An antibody against a bacterial nucleotidyltransferase family protein

One lysine stands out on our target, a bacterial nucleotidyltransferase family protein. In the starting complex, two acidic side chains of the antibody converge on it while an arginine sits close by. Every structure here is modelled, and every statement about binding comes from calculation rather than experiment.

Here is the target: MKKDIDQILKTLQNLIPTLKEKYEISSIEVFRSYVNNLQKKNSDLDLLVTFKRTPGLLKYIKLENFLSDSLGIKVDLVMKNSIKPRFRESILSNTIPV

And here is the starting antibody Fv: VH: EVQLQESGPSLVKPSQTLSLTCSVTGDSVTDNRWSWIRKFPGNKLEYMGYIDEIGYTYYHPSLKSRISITRDTSKNQYYLQLNSVTTEDTATYYCASQLEAVWGAGTTVTVSS VL: DIVLTQSPATLSVTPGDSVSLSCRASQSIDNLLHWYQQKSHESPRLLIKYASIRESGIPSRFSGSGSGTDFTLSINSVETEDFGMYFCQQLYNGRRTFGGGTKLEIK

Here is the predicted structure of the unmutated complex.
Amino acid sequence: MKKDIDQILKTLQNLIPTLKEKYEISSIEVFRSYVNNLQKKNSDLDLLVTFKRTPGLLKYIKLENFLSDSLGIKVDLVMKNSIKPRFRESILSNTIPV
Amino acid sequence: EVQLQESGPSLVKPSQTLSLTCSVTGDSVTDNRWSWIRKFPGNKLEYMGYIDEIGYTYYHPSLKSRISITRDTSKNQYYLQLNSVTTEDTATYYCASQLEAVWGAGTTVTVSS
Amino acid sequence: DIVLTQSPATLSVTPGDSVSLSCRASQSIDNLLHWYQQKSHESPRLLIKYASIRESGIPSRFSGSGSGTDFTLSINSVETEDFGMYFCQQLYNGRRTFGGGTKLEIK
Repeated sequence: MKKDIDQILKTLQNLIPTLKEKYEISSIEVFRSYVNNLQKKNSDLDLLVTFKRTPGLLKYIKLENFLSDSLGIKVDLVMKNSIKPRFRESILSNTIPV
Repeated sequence: EVQLQESGPSLVKPSQTLSLTCSVTGDSVTDNRWSWIRKFPGNKLEYMGYIDEIGYTYYHPSLKSRISITRDTSKNQYYLQLNSVTTEDTATYYCASQLEAVWGAGTTVTVSS
Repeated sequence: DIVLTQSPATLSVTPGDSVSLSCRASQSIDNLLHWYQQKSHESPRLLIKYASIRESGIPSRFSGSGSGTDFTLSINSVETEDFGMYFCQQLYNGRRTFGGGTKLEIK
């Protein structure tokens, strides 16, 4: 099932309490490429995240899998602070905060 | 519960710099996107800009030459600086959290000679 | 610039009426529109996110709809505490413009 942005945002909004409490997320954003139907078929959902404390690798993978399962779409989870400075404006202008 | 409170002068003379502080409680200033918004006489709202979790700033193009938004993590505060003010900068200034879900009470600034 | 046009400018109603407030964008903004309420002497309050998602704590009588250029905030059975200003805001580009507002007032 191809999910539209409204369904993704509603699901993410409902997950926010769990994400903040269990996974210590500060913020989560959706890459705008999911706003239209121009992404590749089988495209991952790219989510941009910040944490209160950076998790270890296992917890990070568990979070990515939890989001994929909850949304029914393969999630590619990207930490916001890993974006190289020269790409920040172009990337951050193409995200939707939840 | 996140709470925001603006502070600063209520009167500023033309050509001076307006400096406002937003004190944040209930959240860290590095864990959200923090905005400045102003309301002119006549109920017109203008989004001024924001500072985000990683220190990235966005400024409204009409203000870009005059505006600066900064933060101090040790005080859990963020700031608005608006240079070269005129009487047209008279407004109520608000700080607000991500997606403007929580707003401060606002502080009225009059620019007058 | 993306211009948001709110109509009507003023809407006079009796408590209990159901109303719809319009916000129209000068170009498509997908669903990237928020609705705010501002009562007299209060700070603005976010009501609806992304055209249709009610903010936590907002009464169910408020709902939003629309996509592209035409957006509607609906209030089912207006209560006395609902009178005040209503603003839409677009988040499609970094300018984050607001509409001019609709005043909901008692008839």

Numbering runs sequentially along each chain, and three-letter residues without a chain label are the target's. Our lysine is Lys80, paired with heavy-chain Asp52 and Glu53. The light chain lies against Leu9 and Ile96. We compare each variant with the parent sequence, the best design up to that point.

We begin with heavy-chain threonine 30 to serine and asparagine 32 to serine, both without steady target contacts, and light-chain asparagine 31 to valine, where asparagine grazes Ile5, Asp6 and Leu9. Predicted affinity is far higher, and this becomes the parent sequence. The valine rests against Asp6, perhaps fitting that helix more snugly, but the serines make no steady contact, and contacts alone hardly explain so large a gain.

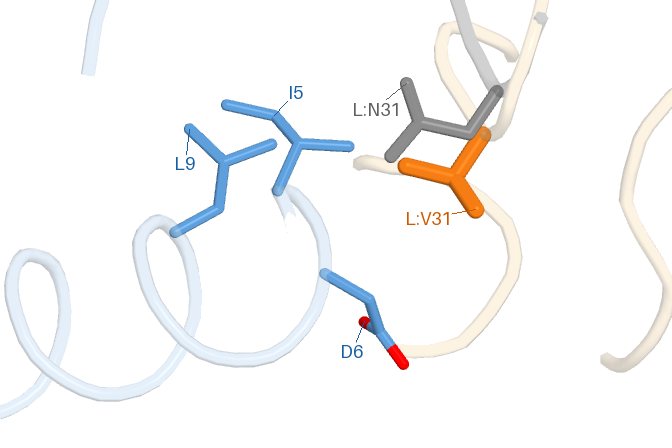
Light-chain asparagine 31 to valine beside Ile5, Asp6 and Leu9, with the old side chain gray, the new one orange and target residues blue. Each close-up shows one of several predicted models, with close polar atoms joined by dashes; a bond that most other predictions lack is treated as absent in the text.

Next come light-chain tyrosine 92 to tryptophan and glycine 94 to serine, in CDR-L3. Neither old residue holds a steady contact in this parent. The variant is predicted to bind better, so both mutations carry forward. Tryptophan lies against Arg32, Val35 and Asn36, with a backbone hydrogen bond to Arg32, while serine just brushes Ser93. The broad indole plausibly helps by covering more of that helix.

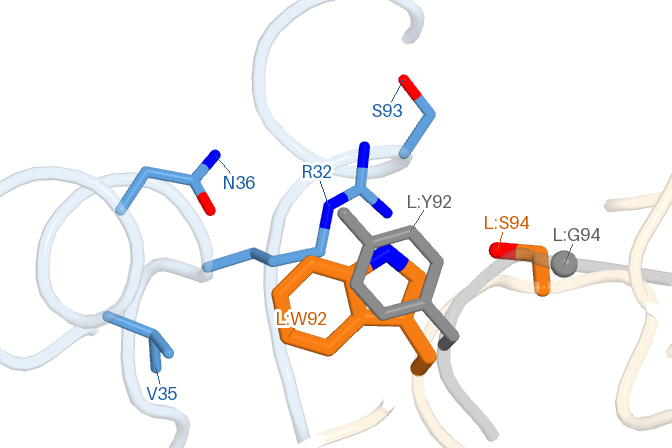
Light-chain tyrosine 92 to tryptophan and glycine 94 to serine, with Arg32, Val35, Asn36 and Ser93.

Now take heavy-chain glutamate 53 to asparagine and light-chain tyrosine 50 to leucine. The glutamate bonds to Ser27 and Lys80, despite nearby Glu29; the tyrosine contacts Leu9 and Gln13 and hydrogen-bonds to the Pro97 backbone. We expect a much weaker binder. Asparagine hydrogen-bonds to Ser27, Thr50 and Lys80 but cannot form the salt bridge, and leucine keeps only Leu9. Either loss could matter.

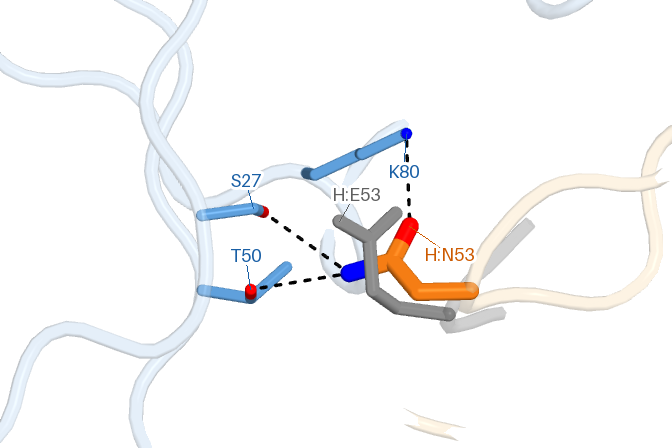
Heavy-chain glutamate 53 to asparagine, with Ser27, Thr50 and Lys80.

Heavy-chain isoleucine 54 to valine alters a side chain touching Lys80, Asn81 and Arg88. With it come light-chain tyrosine 50 to glutamate, at the Leu9 contact, and serine 52 to leucine, at the fringe of Asp6 and Lys10. This variant is predicted to bind far worse, and no reliable complex emerges. A charge beside hydrophobic Leu9 is one possible cause.

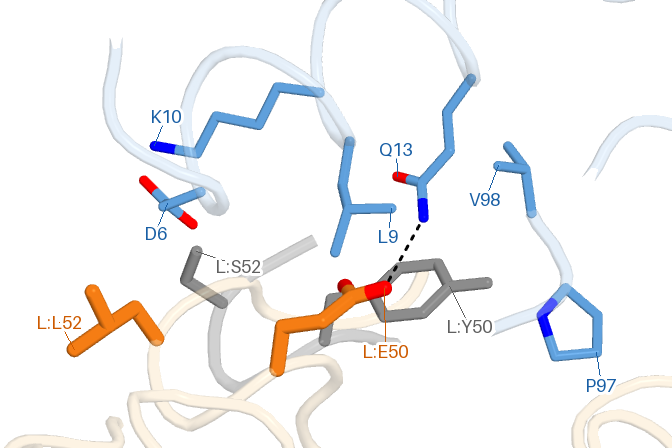
Light-chain tyrosine 50 to glutamate and serine 52 to leucine, with Asp6, Leu9, Lys10, Gln13 and Pro97.

Consider heavy-chain arginine 33 to serine with light-chain leucine 32 to tyrosine. The arginine forms a salt bridge with Glu29, though close to Lys80, and the leucine touches Ile96. Predicted affinity is much lower. Tyrosine keeps Ile96 and adds Leu9, but serine holds on to nothing, so the missing salt bridge is a reasonable suspect.

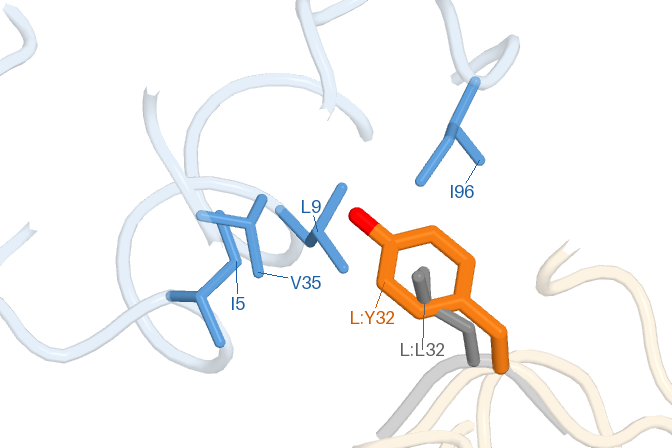
Light-chain leucine 32 to tyrosine, with Ile5, Leu9, Val35 and Ile96.

Light-chain leucine 32 to tryptophan and tyrosine 50 to tryptophan enlarge the residues facing Ile96 and Leu9. The pair is predicted to bind worse. Light-chain Trp32 spreads over Leu9, Val30, Val35 and Ile96 and takes over the Pro97 hydrogen bond, while light-chain Trp50 meets Gln13 and Val98 instead of Leu9. Two indoles may crowd each other here.

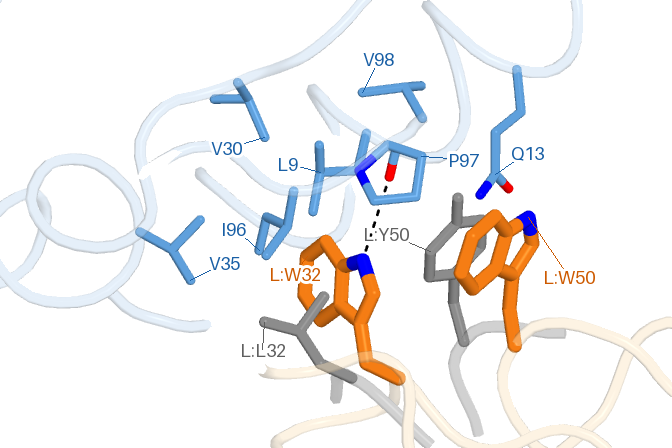
Light-chain leucine 32 and tyrosine 50, each to tryptophan, with Leu9, Gln13, Val35, Ile96, Pro97 and Val98.

Heavy-chain tyrosine 56 to histidine changes a ring lying across Arg88, Glu89 and Leu92. It accompanies light-chain leucine 32 to glycine and tyrosine 50 to aspartate, over Ile96 and Leu9. The result is expected to be a far weaker binder, and its placement is uncertain. Shrinking all these side chains probably removes too much nonpolar surface.

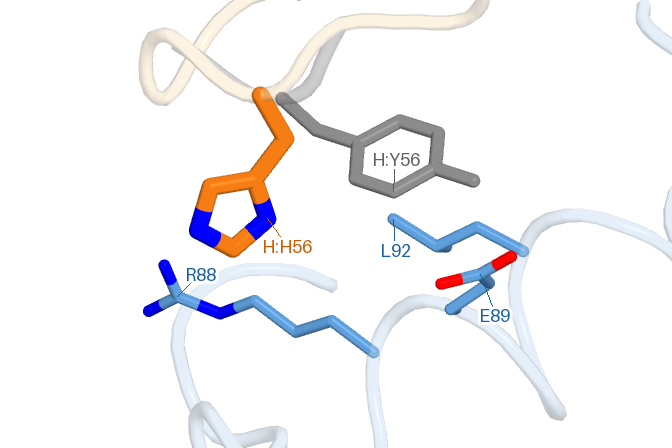
Heavy-chain tyrosine 56 to histidine, laid onto the parent's pose, with Arg88, Glu89 and Leu92.

Now we have heavy-chain tyrosine 56 to isoleucine and light-chain tryptophan 92 to leucine, replacing the rings on the Arg88 and Arg32 helices. Predicted affinity is lower. Isoleucine keeps Arg88 and Leu92 but loses Glu89, and leucine retains only the backbone bond to Arg32. Branched side chains seem to cover these surfaces less well than flat rings.

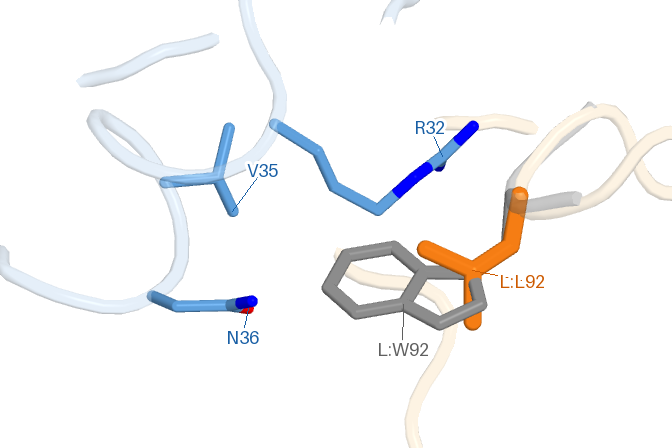
Light-chain tryptophan 92 to leucine, with Arg32, Val35 and Asn36.

Heavy-chain tyrosine 56 to glutamine and light-chain tyrosine 50 to isoleucine change the contacts with the Arg88 helix and with Leu9, Gln13 and Pro97. This variant is predicted to bind much worse. Without a trustworthy structure, we can only note that both rings are gone and that isoleucine has no hydroxyl to offer the Pro97 backbone.

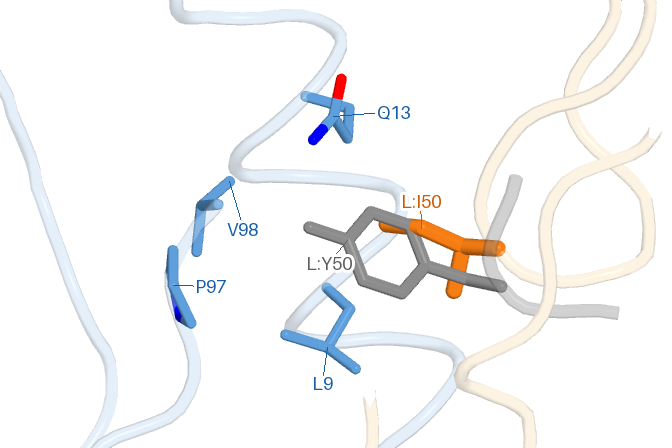
Light-chain tyrosine 50 to isoleucine, with Leu9, Gln13, Pro97 and Val98.

The next variant combines heavy-chain tryptophan 34 to arginine, leucine 99 to isoleucine and glutamate 100 to aspartate with light-chain aspartate 30 to phenylalanine. The leucine touches Pro97 and Val98, the light-chain aspartate touches Ile5 and Val35, and the others have no steady contact. It is expected to be a stronger binder and becomes the parent sequence. Isoleucine keeps the same partners, and phenylalanine sits on Val35. Meanwhile heavy-chain Tyr56 gains a hydrogen bond to Glu89, and light-chain Trp92 reaches Ile96. A nonpolar ring should suit Val35, though we cannot credit any single mutation.

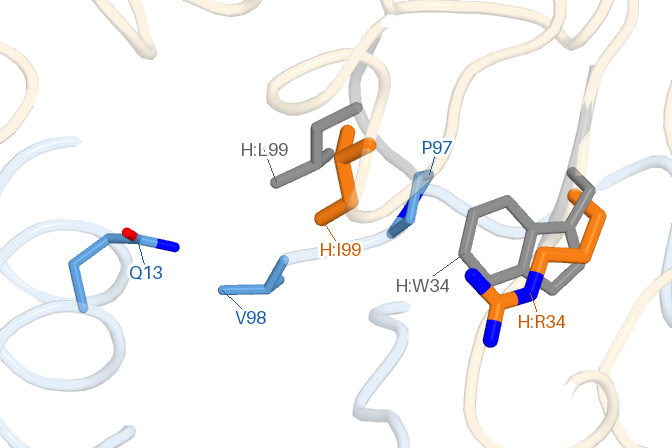
Heavy-chain leucine 99 to isoleucine and tryptophan 34 to arginine, with Gln13, Pro97 and Val98.

Now come light-chain phenylalanine 30 to aspartate, leucine 32 to methionine and tryptophan 92 to tyrosine, whose old side chains together cover Arg32, Val35, Asn36 and Ile96. Predicted affinity is far lower. Methionine preserves the Ile96 contact, but aspartate only skims Val35 and Asn36, and tyrosine keeps just the backbone bond. The two reversions probably uncover the Val35 patch.

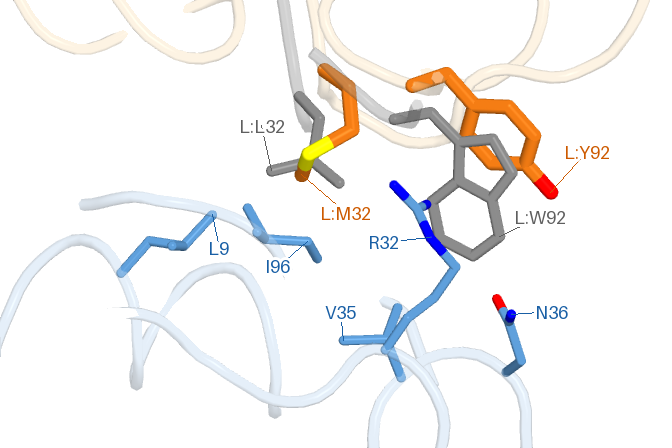
Light-chain tryptophan 92 to tyrosine and leucine 32 to methionine, with Arg32, Val35, Asn36 and Ile96.

Heavy-chain isoleucine 54 to leucine, beside Lys80, Asn81 and Arg88, arrives with light-chain leucine 32 to phenylalanine, on Ile96, and arginine 96 to leucine, on Pro97. Predicted affinity is about the same, and the parent sequence stays. Phenylalanine adds Ile5, Leu9, Val30 and Val35, and heavy-chain Leu54 trades Arg88 for Thr50. However, light-chain Leu96 leaves Pro97, and the heavy chain loses its bonds to Glu29 and Ser27. Gains and losses may cancel.

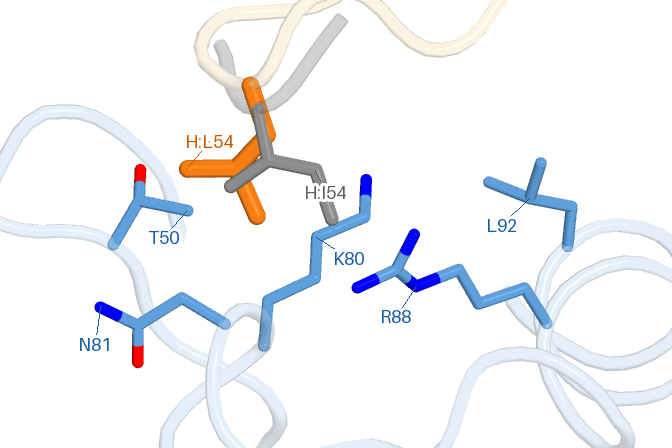
Heavy-chain isoleucine 54 to leucine, with Thr50, Lys80, Asn81 and Arg88.

Take heavy-chain tyrosine 56 to asparagine, on the Arg88 helix, with light-chain tyrosine 50 to arginine and isoleucine 53 to leucine, which between them meet Leu9, Lys10, Gln13 and Pro97. We expect a far weaker binder. Asparagine keeps only Leu92, leucine keeps only Gln13, and arginine makes merely glancing contacts. Losing both tyrosines' packing and hydrogen bonds is a likely cause.

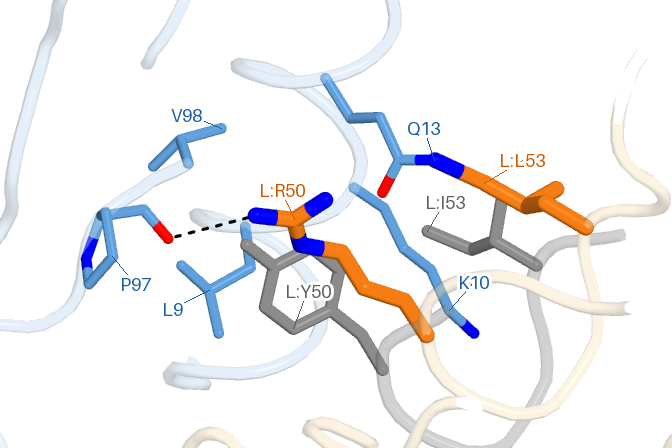
Light-chain tyrosine 50 to arginine and isoleucine 53 to leucine, with Leu9, Lys10, Gln13 and Pro97.

Light-chain phenylalanine 30 to leucine changes a Val35 contact, and light-chain lysine 49 to arginine changes a framework residue hydrogen-bonded to Gln13. This variant is predicted to bind worse. Leucine still meets Val35, but arginine loses the hydrogen bond, and light-chain Trp92 slips off Ile96. Even conservative swaps appear to loosen the fit.

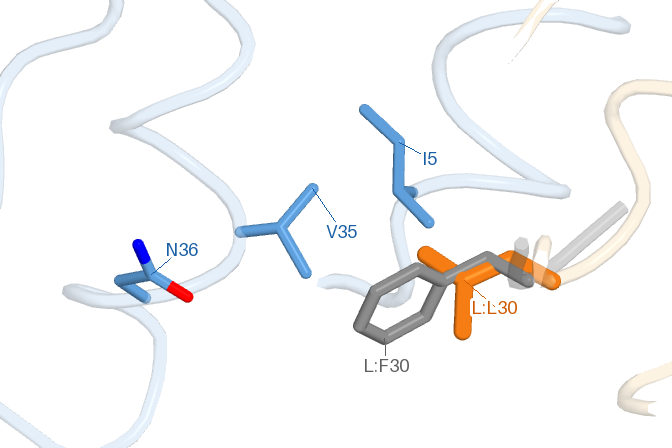
Light-chain phenylalanine 30 to leucine, with Ile5, Val35 and Asn36.

Heavy-chain glutamate 53 to glycine and isoleucine 54 to glycine remove side chains around Lys80. Alongside are light-chain leucine 32 to glutamine, at Ile96, and asparagine 93 to alanine, at the edge of Arg32. Predicted affinity is much lower, with no dependable binding arrangement. Glycines offer Lys80 neither charge nor side-chain packing, and may make the loop more flexible.

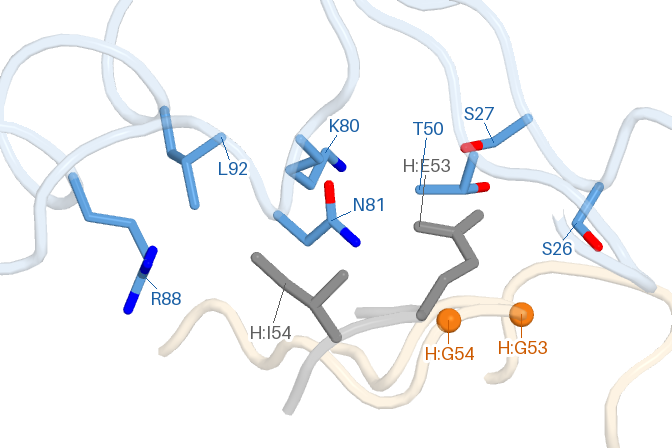
Heavy-chain glutamate 53 and isoleucine 54, each to glycine, with Ser27, Thr50, Lys80, Asn81 and Arg88.

Heavy-chain aspartate 31 to asparagine neutralizes a residue resting on Lys52, while heavy-chain tyrosine 56 to isoleucine revisits Arg88, Glu89 and Leu92. This is expected to be a weaker binder. Asparagine still meets Lys52, but isoleucine holds only Arg88, and heavy-chain Ile54 loses that arginine. The missing ring may again be responsible, although the lost charge could contribute.

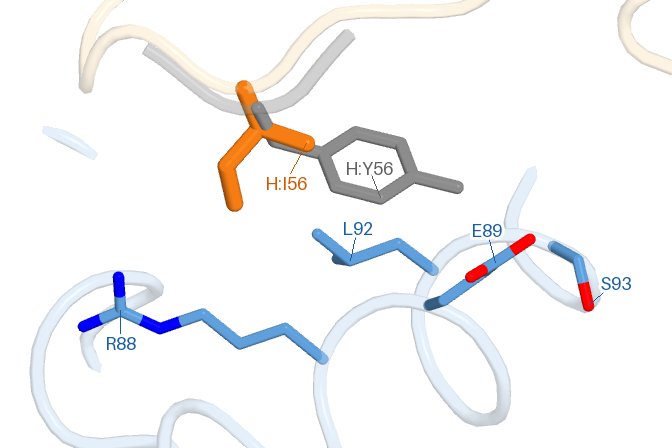
Heavy-chain tyrosine 56 to isoleucine, with Arg88, Glu89 and Leu92.

Now consider light-chain leucine 32 to proline, serine 52 to lysine and arginine 96 to tryptophan. The old residues respectively touch Ile96, graze Asp6 and Lys10, and touch Pro97. The variant is predicted to bind worse. Lysine gains a salt bridge to Asp6 and proline keeps Ile96, but the new tryptophan scarcely reaches Pro97, and light-chain Trp92 loses Arg32 and Val35. That disturbance may outweigh the new charge pair.

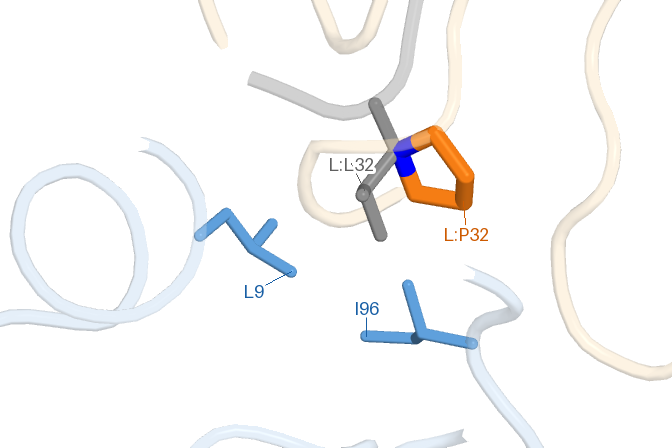
Light-chain leucine 32 to proline, with Leu9 and Ile96.

Heavy-chain arginine 34 to tryptophan reverts a position without steady contact. It comes with heavy-chain isoleucine 54 to valine, beside Lys80, Asn81 and Arg88, and light-chain serine 52 to glycine, near Asp6 and Lys10. Predicted affinity is lower. Valine keeps its partners and adds a backbone hydrogen bond to Arg88, while tryptophan and glycine make no steady contact. The heavy chain loses contacts with Lys52 and Val98, but the cause remains unclear.

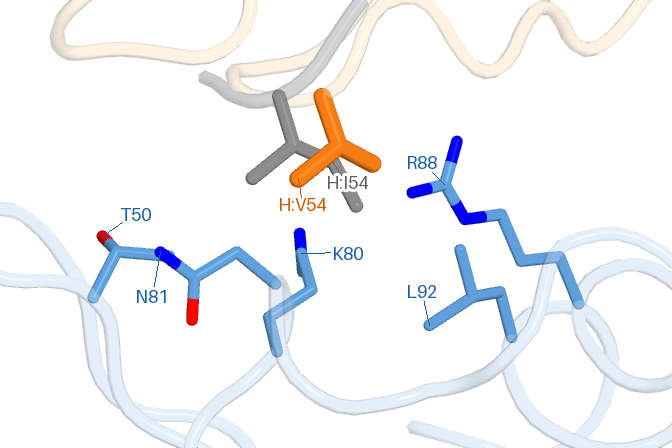
Heavy-chain isoleucine 54 to valine, with Thr50, Lys80, Asn81 and Arg88.

Our best design is therefore the variant that introduced light-chain Phe30. It also carries light-chain Val31, Trp92 and Ser94 and heavy-chain Ser30, Ser32, Arg34, Ile99 and Asp100. Its interface is confidently modelled, and it is predicted to bind far better than the start.

Its sequence is: VH: EVQLQESGPSLVKPSQTLSLTCSVTGDSVSDSRRSWIRKFPGNKLEYMGYIDEIGYTYYHPSLKSRISITRDTSKNQYYLQLNSVTTEDTATYYCASQIDAVWGAGTTVTVSS VL: DIVLTQSPATLSVTPGDSVSLSCRASQSIFVLLHWYQQKSHESPRLLIKYASIRESGIPSRFSGSGSGTDFTLSINSVETEDFGMYFCQQLWNSRRTFGGGTKLEIK

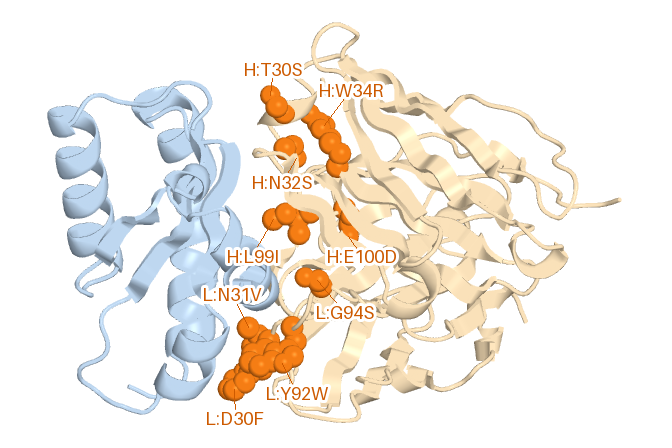
The final complex, with the target pale blue, the antibody pale orange and side chains that differ from the start as orange spheres.

So what does this target want? Mutations always came in groups, so we are reading patterns. Around Lys80, the predictions favor acidic residues at heavy-chain 52 and 53, a branched nonpolar residue at heavy-chain 54, and heavy-chain Arg33 opposite Glu29. They favor tyrosines that both pack and hydrogen-bond, at heavy-chain 56 on the Arg88 helix and at light-chain 50 between Leu9, Gln13 and Pro97. Over Val35 they favor large rings, light-chain Trp92 and Phe30. Compact nonpolar residues complete the fit: light-chain Val31 at Asp6, light-chain Leu32 at Ile96, and heavy-chain Ile99 at Pro97 and Val98.

The predictions argue against replacing either tyrosine, shrinking the rings over Val35, or giving up the salt bridges to Lys80 and Glu29. Extra bulk at light-chain 32 adds contacts, but no variant carrying it has higher predicted affinity than its parent.